Side-chain replacements in a minibinder against a Spirochaetales glutaredoxin family protein

The target was a glutaredoxin family protein from a Spirochaetales bacterium, or possibly one domain of it. Its site combined a helical face, rich in positive charge from R57, K61, K62 and R66, with loops carrying the hydrophobic L24, L72, L73 and F74.

Target sequence: MIDRAYFDRSGATEGDPKVYLYALSDCEHCRAGMAYLDAHRIPYRYVYVDQLPPEVRINFKKEVGRRFYRNLLFPMLELPNGELLFGFEEPIWREKLDLPSL

Starting binder, 87 residues: QTIEEILDENFGSLSPEDKEELKELAIYGLMDDEHESEKTIREDLEAGFKEFKKIMEEAGASGYSEEELKSIFERLVEAVKEARKQQ

A model of the two together, with the target as the first chain:
Amino acid sequence: MIDRAYFDRSGATEGDPKVYLYALSDCEHCRAGMAYLDAHRIPYRYVYVDQLPPEVRINFKKEVGRRFYRNLLFPMLELPNGELLFGFEEPIWREKLDLPSL
Amino acid sequence: QTIEEILDENFGSLSPEDKEELKELAIYGLMDDEHESEKTIREDLEAGFKEFKKIMEEAGASGYSEEELKSIFERLVEAVKEARKQQ
């Protein structure tokens, strides 16, 4: 996966990150996912994958393909157990993060 | 023409492991998300071609000119674009 050093951006909630978000810098679904995490006061870090060096981005794409048999689908959320969620879907994020309905 | 057909047609003598690495580069590494900018796509194609050449060199495939590798790579890129249209 991507080196944690690239996750220098943080959400609105302070504290040690519980999850890591993979985003694109101009992406409506990514903004929706971030807003969801912020609303639930979940500490997270995020990276804009489109701002990474291209060789890092290509290796990331290949690794996700090898491990999950999928192409990227933004945003992606890396859970504490190493599971990767593809795309923002509120019911799925709510279940996986054990959150109440808003 | 599919990615597998291009690889089999042009690189039939490569080991299964080397073909798999090329297939992973094409299917995953060169696939772009619909929200990626044209600049990012161009950067990834340049880096992808460098990775493609590295894989061929490590596989011991010395019988190809730079022009031949570029031509085959461009066919892989076109196959990826076609696969994207099917989605």

All structures and binding effects described here came from computation, and none was measured. Each trial made one or more replacements in the template, meaning the best design up to that point, and was compared with it. Replacements always refer to the binder.

At the start, the binder's second helix reached target R66 through E24, and the stretch from target G65 to N71 through I27 and Y28. The following loop placed M31, D33 and E36 against the target. The third helix laid T40, E43, D44, A47 and E51 along the target helix, from P54 to K62.

1. E24D/T40S made a poorer predicted binder. Each replacement removed one carbon. In the second helix, D24 kept the packing and salt bridge that E24 had with target R66. In the third, T40 had packed against target R57, whereas S40 hydrogen-bonded to it. Binder M31 gained packing on target K61 and L72, but I27 lost its backbone hydrogen bond to target N71 and Y28 came away from target R70. The shorter side chains may have shifted how the binder sat, though neither could be blamed individually. The starting design remained the template.

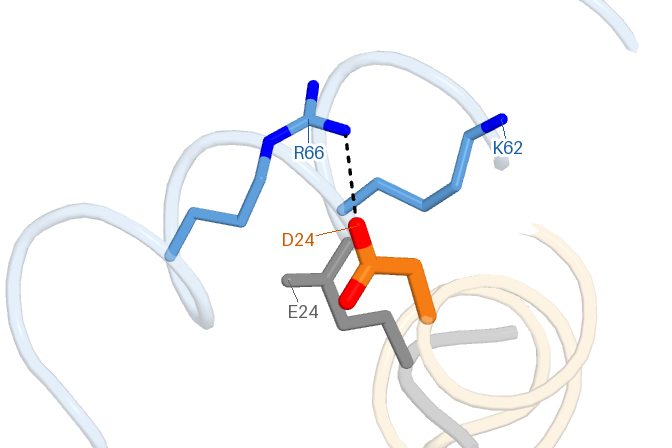
E24D near target K62 and R66, with the old side chain in gray, the new one in orange and target residues in blue. These views use one predicted model apiece and draw its polar contacts as dashes; the text follows the consensus of the predictions, so the two can differ.

2. With E51Y, computed binding went down. E51, in the third helix, had formed a salt bridge with target K62. The tyrosine packed on that lysine and hydrogen-bonded to both it and target N59, while binder E21 picked up a salt bridge to K62. These new contacts evidently did not make up for the change, which suggests that a negative charge at position 51 suited the lysine better than a neutral ring. E51 was kept.

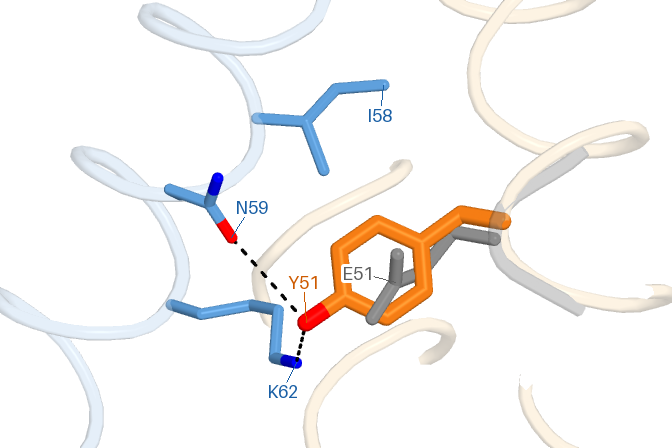
E51Y with target I58, N59 and K62.

3. The predicted effect of D44S was negative. From the third helix, D44 had packed on target R57 and I58 and formed salt bridges with R57 and K61. Serine offered only a hydrogen bond to R57. Its neighbors suffered too: binder T40 stopped packing on R57 and E43 lost its salt bridge to it, although D33 gained contact with target L24. The aspartate probably helped hold the arginine where the rest of the helix could use it, so a small neutral side chain was a weak substitute. The template did not change.

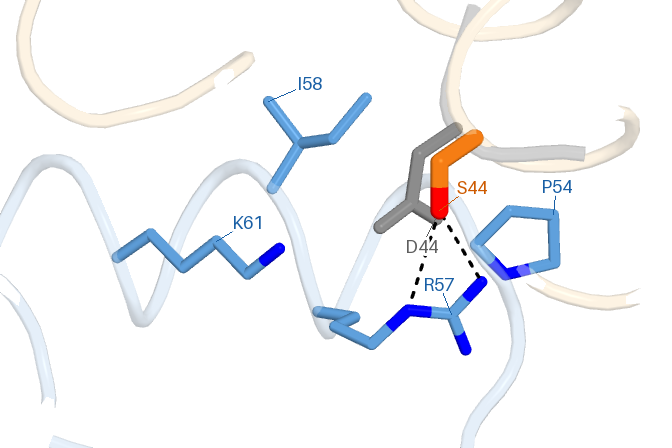
D44S with target P54, R57, I58 and K61.

4. E36L/D44Y sent computed binding sharply down. Loop residue E36 had shared target K61 with D44, and this pair of replacements removed both negative charges while putting a bulky ring at position 44. The complex could not be modelled with confidence, so there were no reliable new contacts to describe. Loss of charge pairing and crowding near target R57 were both plausible causes, but this trial could not separate them. The pair was discarded.

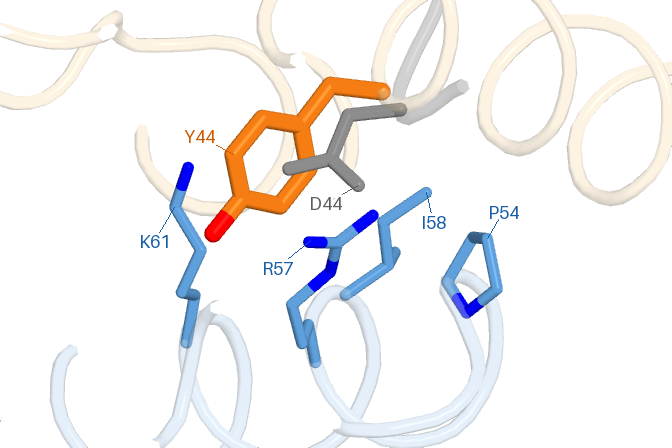
D44Y with target P54, R57, I58 and K61.

5. E43R gave a poorer predicted binder. E43, in the third helix, had packed on target P54 and paired with R57, while the arginine merely grazed P54. Binder T40 and D44 also lost their packing on R57, and the salt bridge from E36 to target K61 disappeared. A positive charge beside R57 would be expected to repel it, which may explain why the disturbance spread through the neighboring contacts. The glutamate stayed.

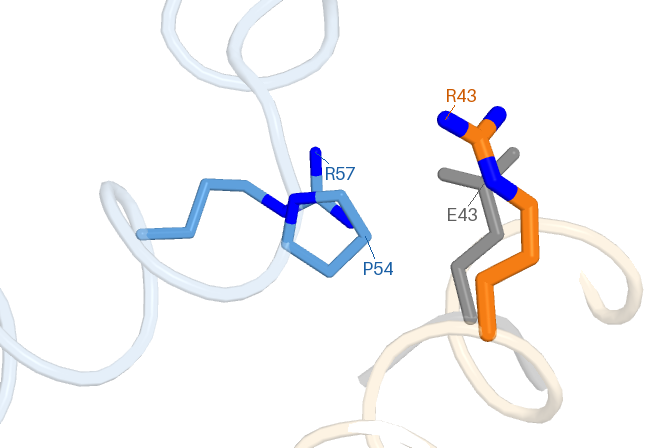
E43R with target P54 and R57.

6. Computed binding went up with D33A. In the binder's loop, D33 had rested against target F74. Alanine kept that contact and added packing on target L72. A carboxylate is costly to pull out of water and press against hydrophobic side chains, whereas a methyl group carries no such penalty, so alanine was probably the better chemical match for this patch. The D33A design became the template.

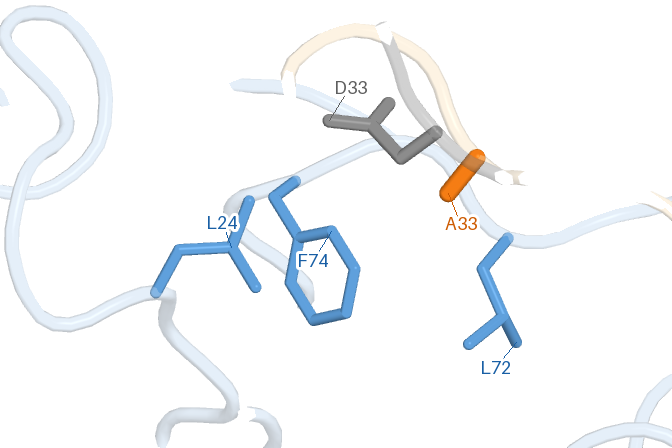
D33A with target L24, L72 and F74.

7. K81R left computed binding essentially unchanged. Position 81 lay in the fourth helix, and neither lysine nor arginine made lasting contact with the target. Little effect would be expected from exchanging one positive side chain for another away from the interface. The replacement was not carried forward.

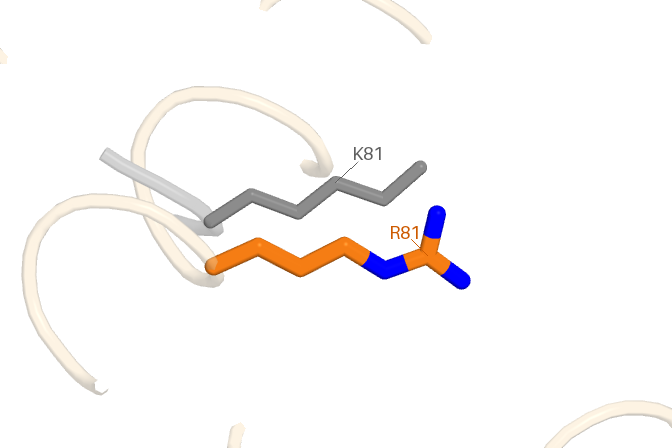
K81R, with no target residue near enough to be drawn.

8. D32P produced a better predicted binder. This loop position only brushed target K61, both as aspartate and as proline, so the contacts did not explain the gain. Proline restricts the backbone and might have steadied the loop, or the benefit might simply have come from removing the aspartate. The template now carried D32P and D33A.

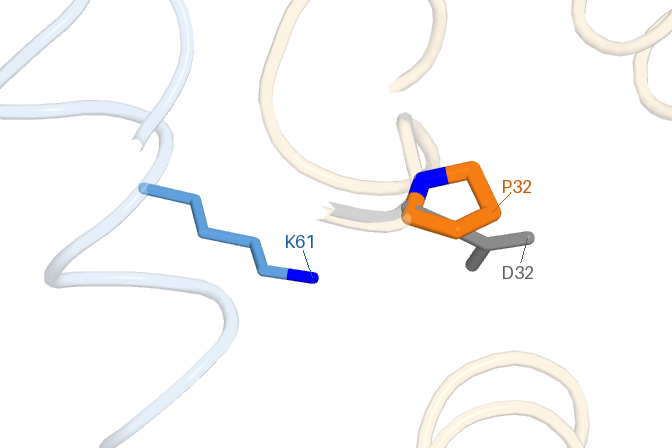
D32P with target K61.

9. E36L on its own had a negative predicted effect. In this template, loop residue E36 packed on target L24 as well as forming its salt bridge with K61. Leucine preserved the packing but could not pair with the lysine, and a new backbone hydrogen bond from binder G29 to K61 did not appear to compensate. That pointed to the charge as the useful part of E36. The drop was smaller than in trial 4, hinting that D44Y had added to the damage there, although the templates differed. E36 was retained.

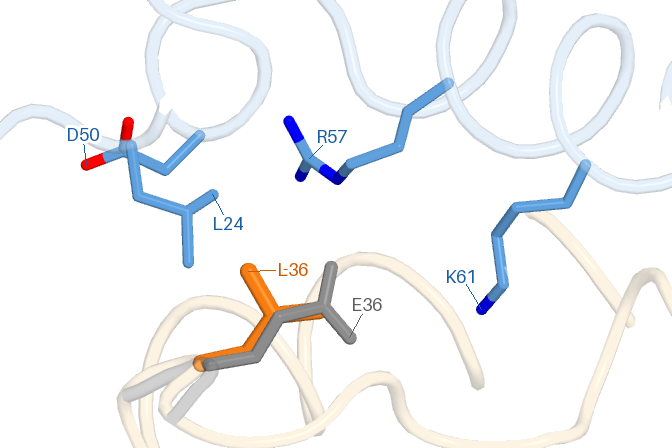
E36L with target L24, D50, R57 and K61.

10. I27Y made no appreciable difference to computed binding. By this stage I27, in the second helix, had only a marginal contact with target N71, and the same was true of the tyrosine. Neighboring binder Y28 gained packing on N71. The larger ring seemed to be tolerated without finding a useful surface of its own, and the template kept its isoleucine.

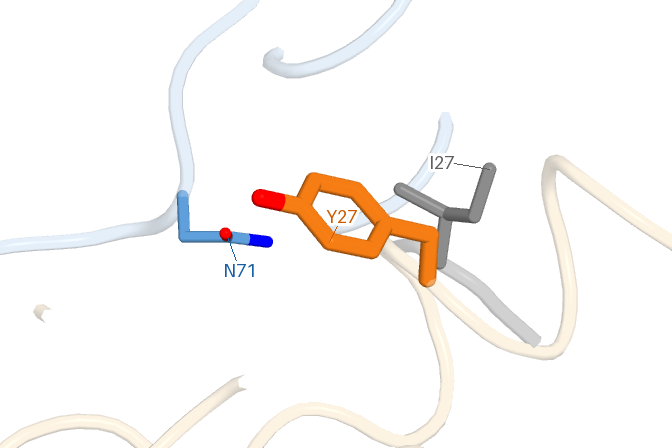
I27Y with target N71.

11. M31A/E36K was a much poorer predicted binder. Both positions were in the loop. A31 retained the backbone hydrogen bond to target K61 but lost the methionine's packing on N71. K36 had no stable contact, where glutamate had engaged target L24 and K61. Binder A33 also came off target L72 and F74, and T40 off R57, despite new contacts from binder L25 to I58 and from the G29 backbone to K61. Placing a lysine near K61 was a likely problem, consistent with trial 9, but the shortened residue 31 could also have contributed. Neither replacement was kept.

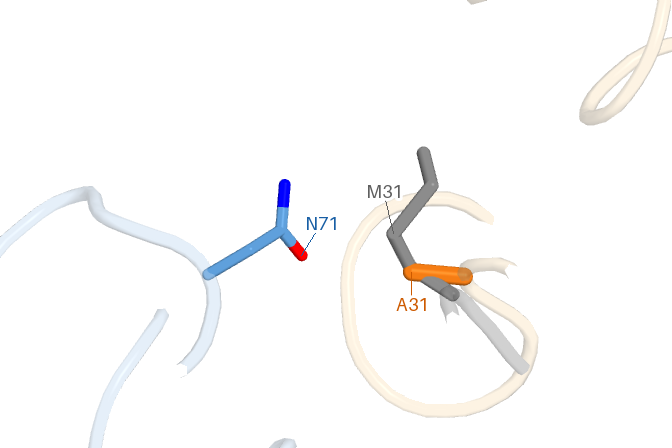
M31A with target N71.

12. The predicted effect of E24R/G29S was about neutral. Both sat in the second helix. R24 gave up the glutamate's salt bridge to target R66, yet still packed on it and also reached K62. G29 had only skimmed target I58, K61 and K62, whereas serine packed on I58 and hydrogen-bonded to its backbone. Binder E21 gained packing and a salt bridge with K62. Either the bridge to R66 mattered little or the new contacts offset its loss. The template stayed as it was.

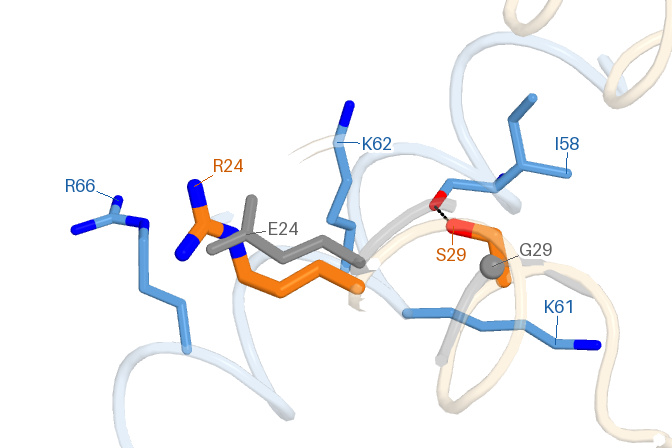
G29S and E24R with target I58, K61, K62 and R66.

13. With P32A, computed binding held roughly level. Alanine, like proline, made only glancing contact with target K61. This shed light on trial 8: if the rigid proline ring had been the main benefit, alanine should have given it back. Getting rid of the aspartate therefore looked like the more probable reason for that gain. P32 remained in the template.

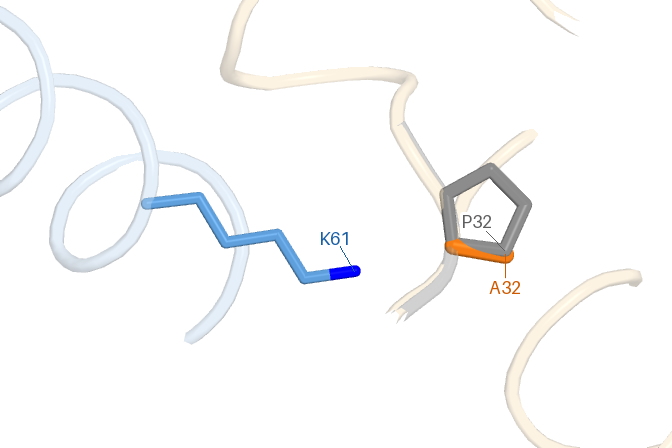
P32A with target K61.

14. Y28Q was neither a better nor a poorer predicted binder. The tyrosine, in the second helix, had packed on target G65, Y69 and R70, while glutamine lay against K62 instead. Binder E24 also gained packing on K62, and the P32 backbone formed a hydrogen bond with target N71. The aromatic ring thus appeared dispensable despite its broad contact, perhaps because these alternatives were available. With no gain, Y28 was left in place.

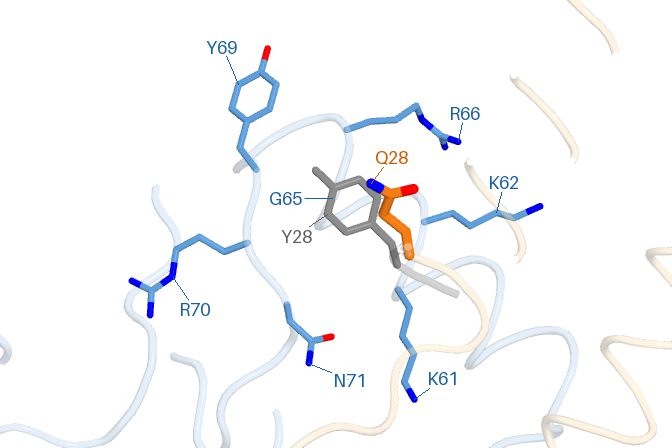
Y28Q with target K61, K62, G65, R66, Y69, R70 and N71.

15. Computed binding went down steeply with G29K/E51V. Where glycine in the second helix had hardly met the target, K29 packed on I58 and K62 and hydrogen-bonded to N59, but it also brought its positive charge close to K62. In the third helix, V51 lost the salt bridge to that same lysine and only grazed I58. Binder Y28 gained contact with K62 and lost R70, and E36 left target L24. K62 had in effect exchanged an attractive partner for a repulsive one, a plausible cause that fitted trial 2, though the share of each replacement was unknown. Both were dropped.

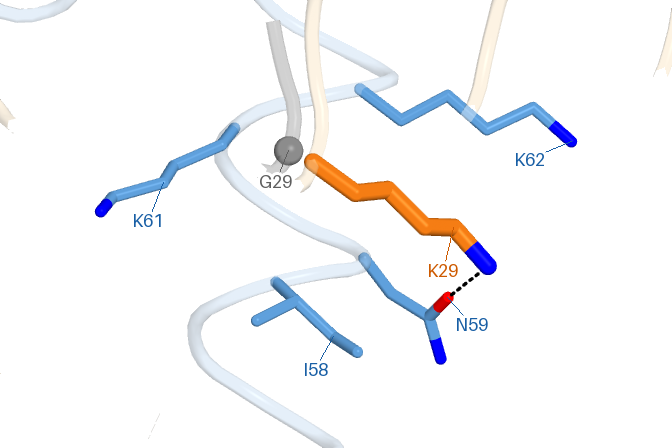
G29K with target I58, N59, K61 and K62.

16. K23Y/E34P had a positive predicted effect. Position 23, in the second helix, made no persistent target contact as either lysine or tyrosine. In the loop, E34 had been in only slight contact with target L24 and L73, whereas proline packed on L73. As at position 33, a nonpolar residue had replaced an acid beside the hydrophobic patch. That made E34P the easier change to rationalize, but it was never tested alone, and an indirect effect of K23Y could not be excluded. Both were carried forward.

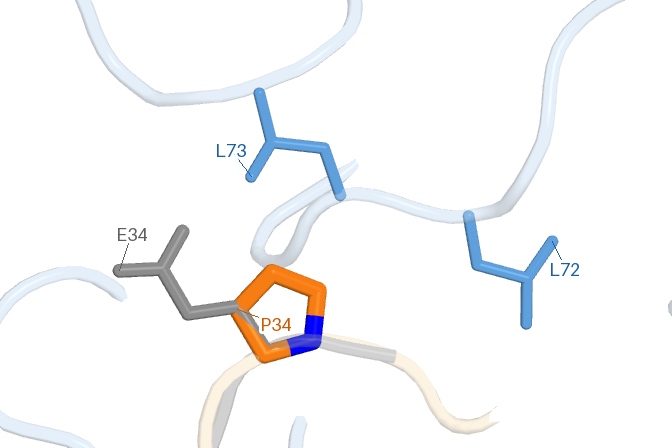
E34P with target L72 and L73.

The design from trial 16 was the best overall, differing from the start by K23Y/D32P/D33A/E34P. It was a far better predicted binder than the starting design, and its interface was modelled with confidence.

Final sequence: QTIEEILDENFGSLSPEDKEELYELAIYGLMPAPHESEKTIREDLEAGFKEFKKIMEEAGASGYSEEELKSIFERLVEAVKEARKQQ

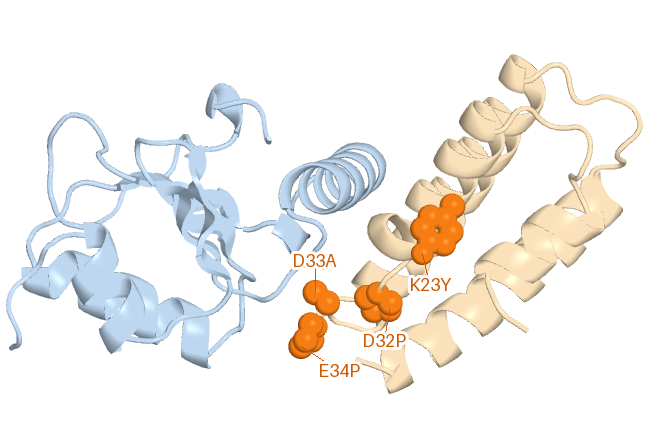
The whole final complex, with the target in pale blue, the binder in pale orange and the side chains that differ from the start as orange spheres.

Against the target's positively charged helix, the predictions favored acidic binder side chains: E36 for K61, E43 for R57, D44 for both, and E51 for K62. Replacing any one of these lowered computed binding, even when other contacts appeared. Binder T40 and A47 packed alongside them on target R57 and P54, and M31 linked target K61 and N71, although none of these three was tested alone.

Beside the hydrophobic loop, the predictions favored compact, nonpolar residues, with binder A33 on target L72 and F74 and, less certainly, P34 on L73. Position 32 did about equally well with proline or alanine. Positions 27, 28 and 81 tolerated the replacements tried, as did 24 and 29 when changed together to arginine and serine. The things to avoid, by these predictions, were neutralizing or reversing the acids facing R57, K61 and K62, probably adding a lysine close to K61 or K62, and leaving acids in the binder's loop at positions 32, 33 and perhaps 34.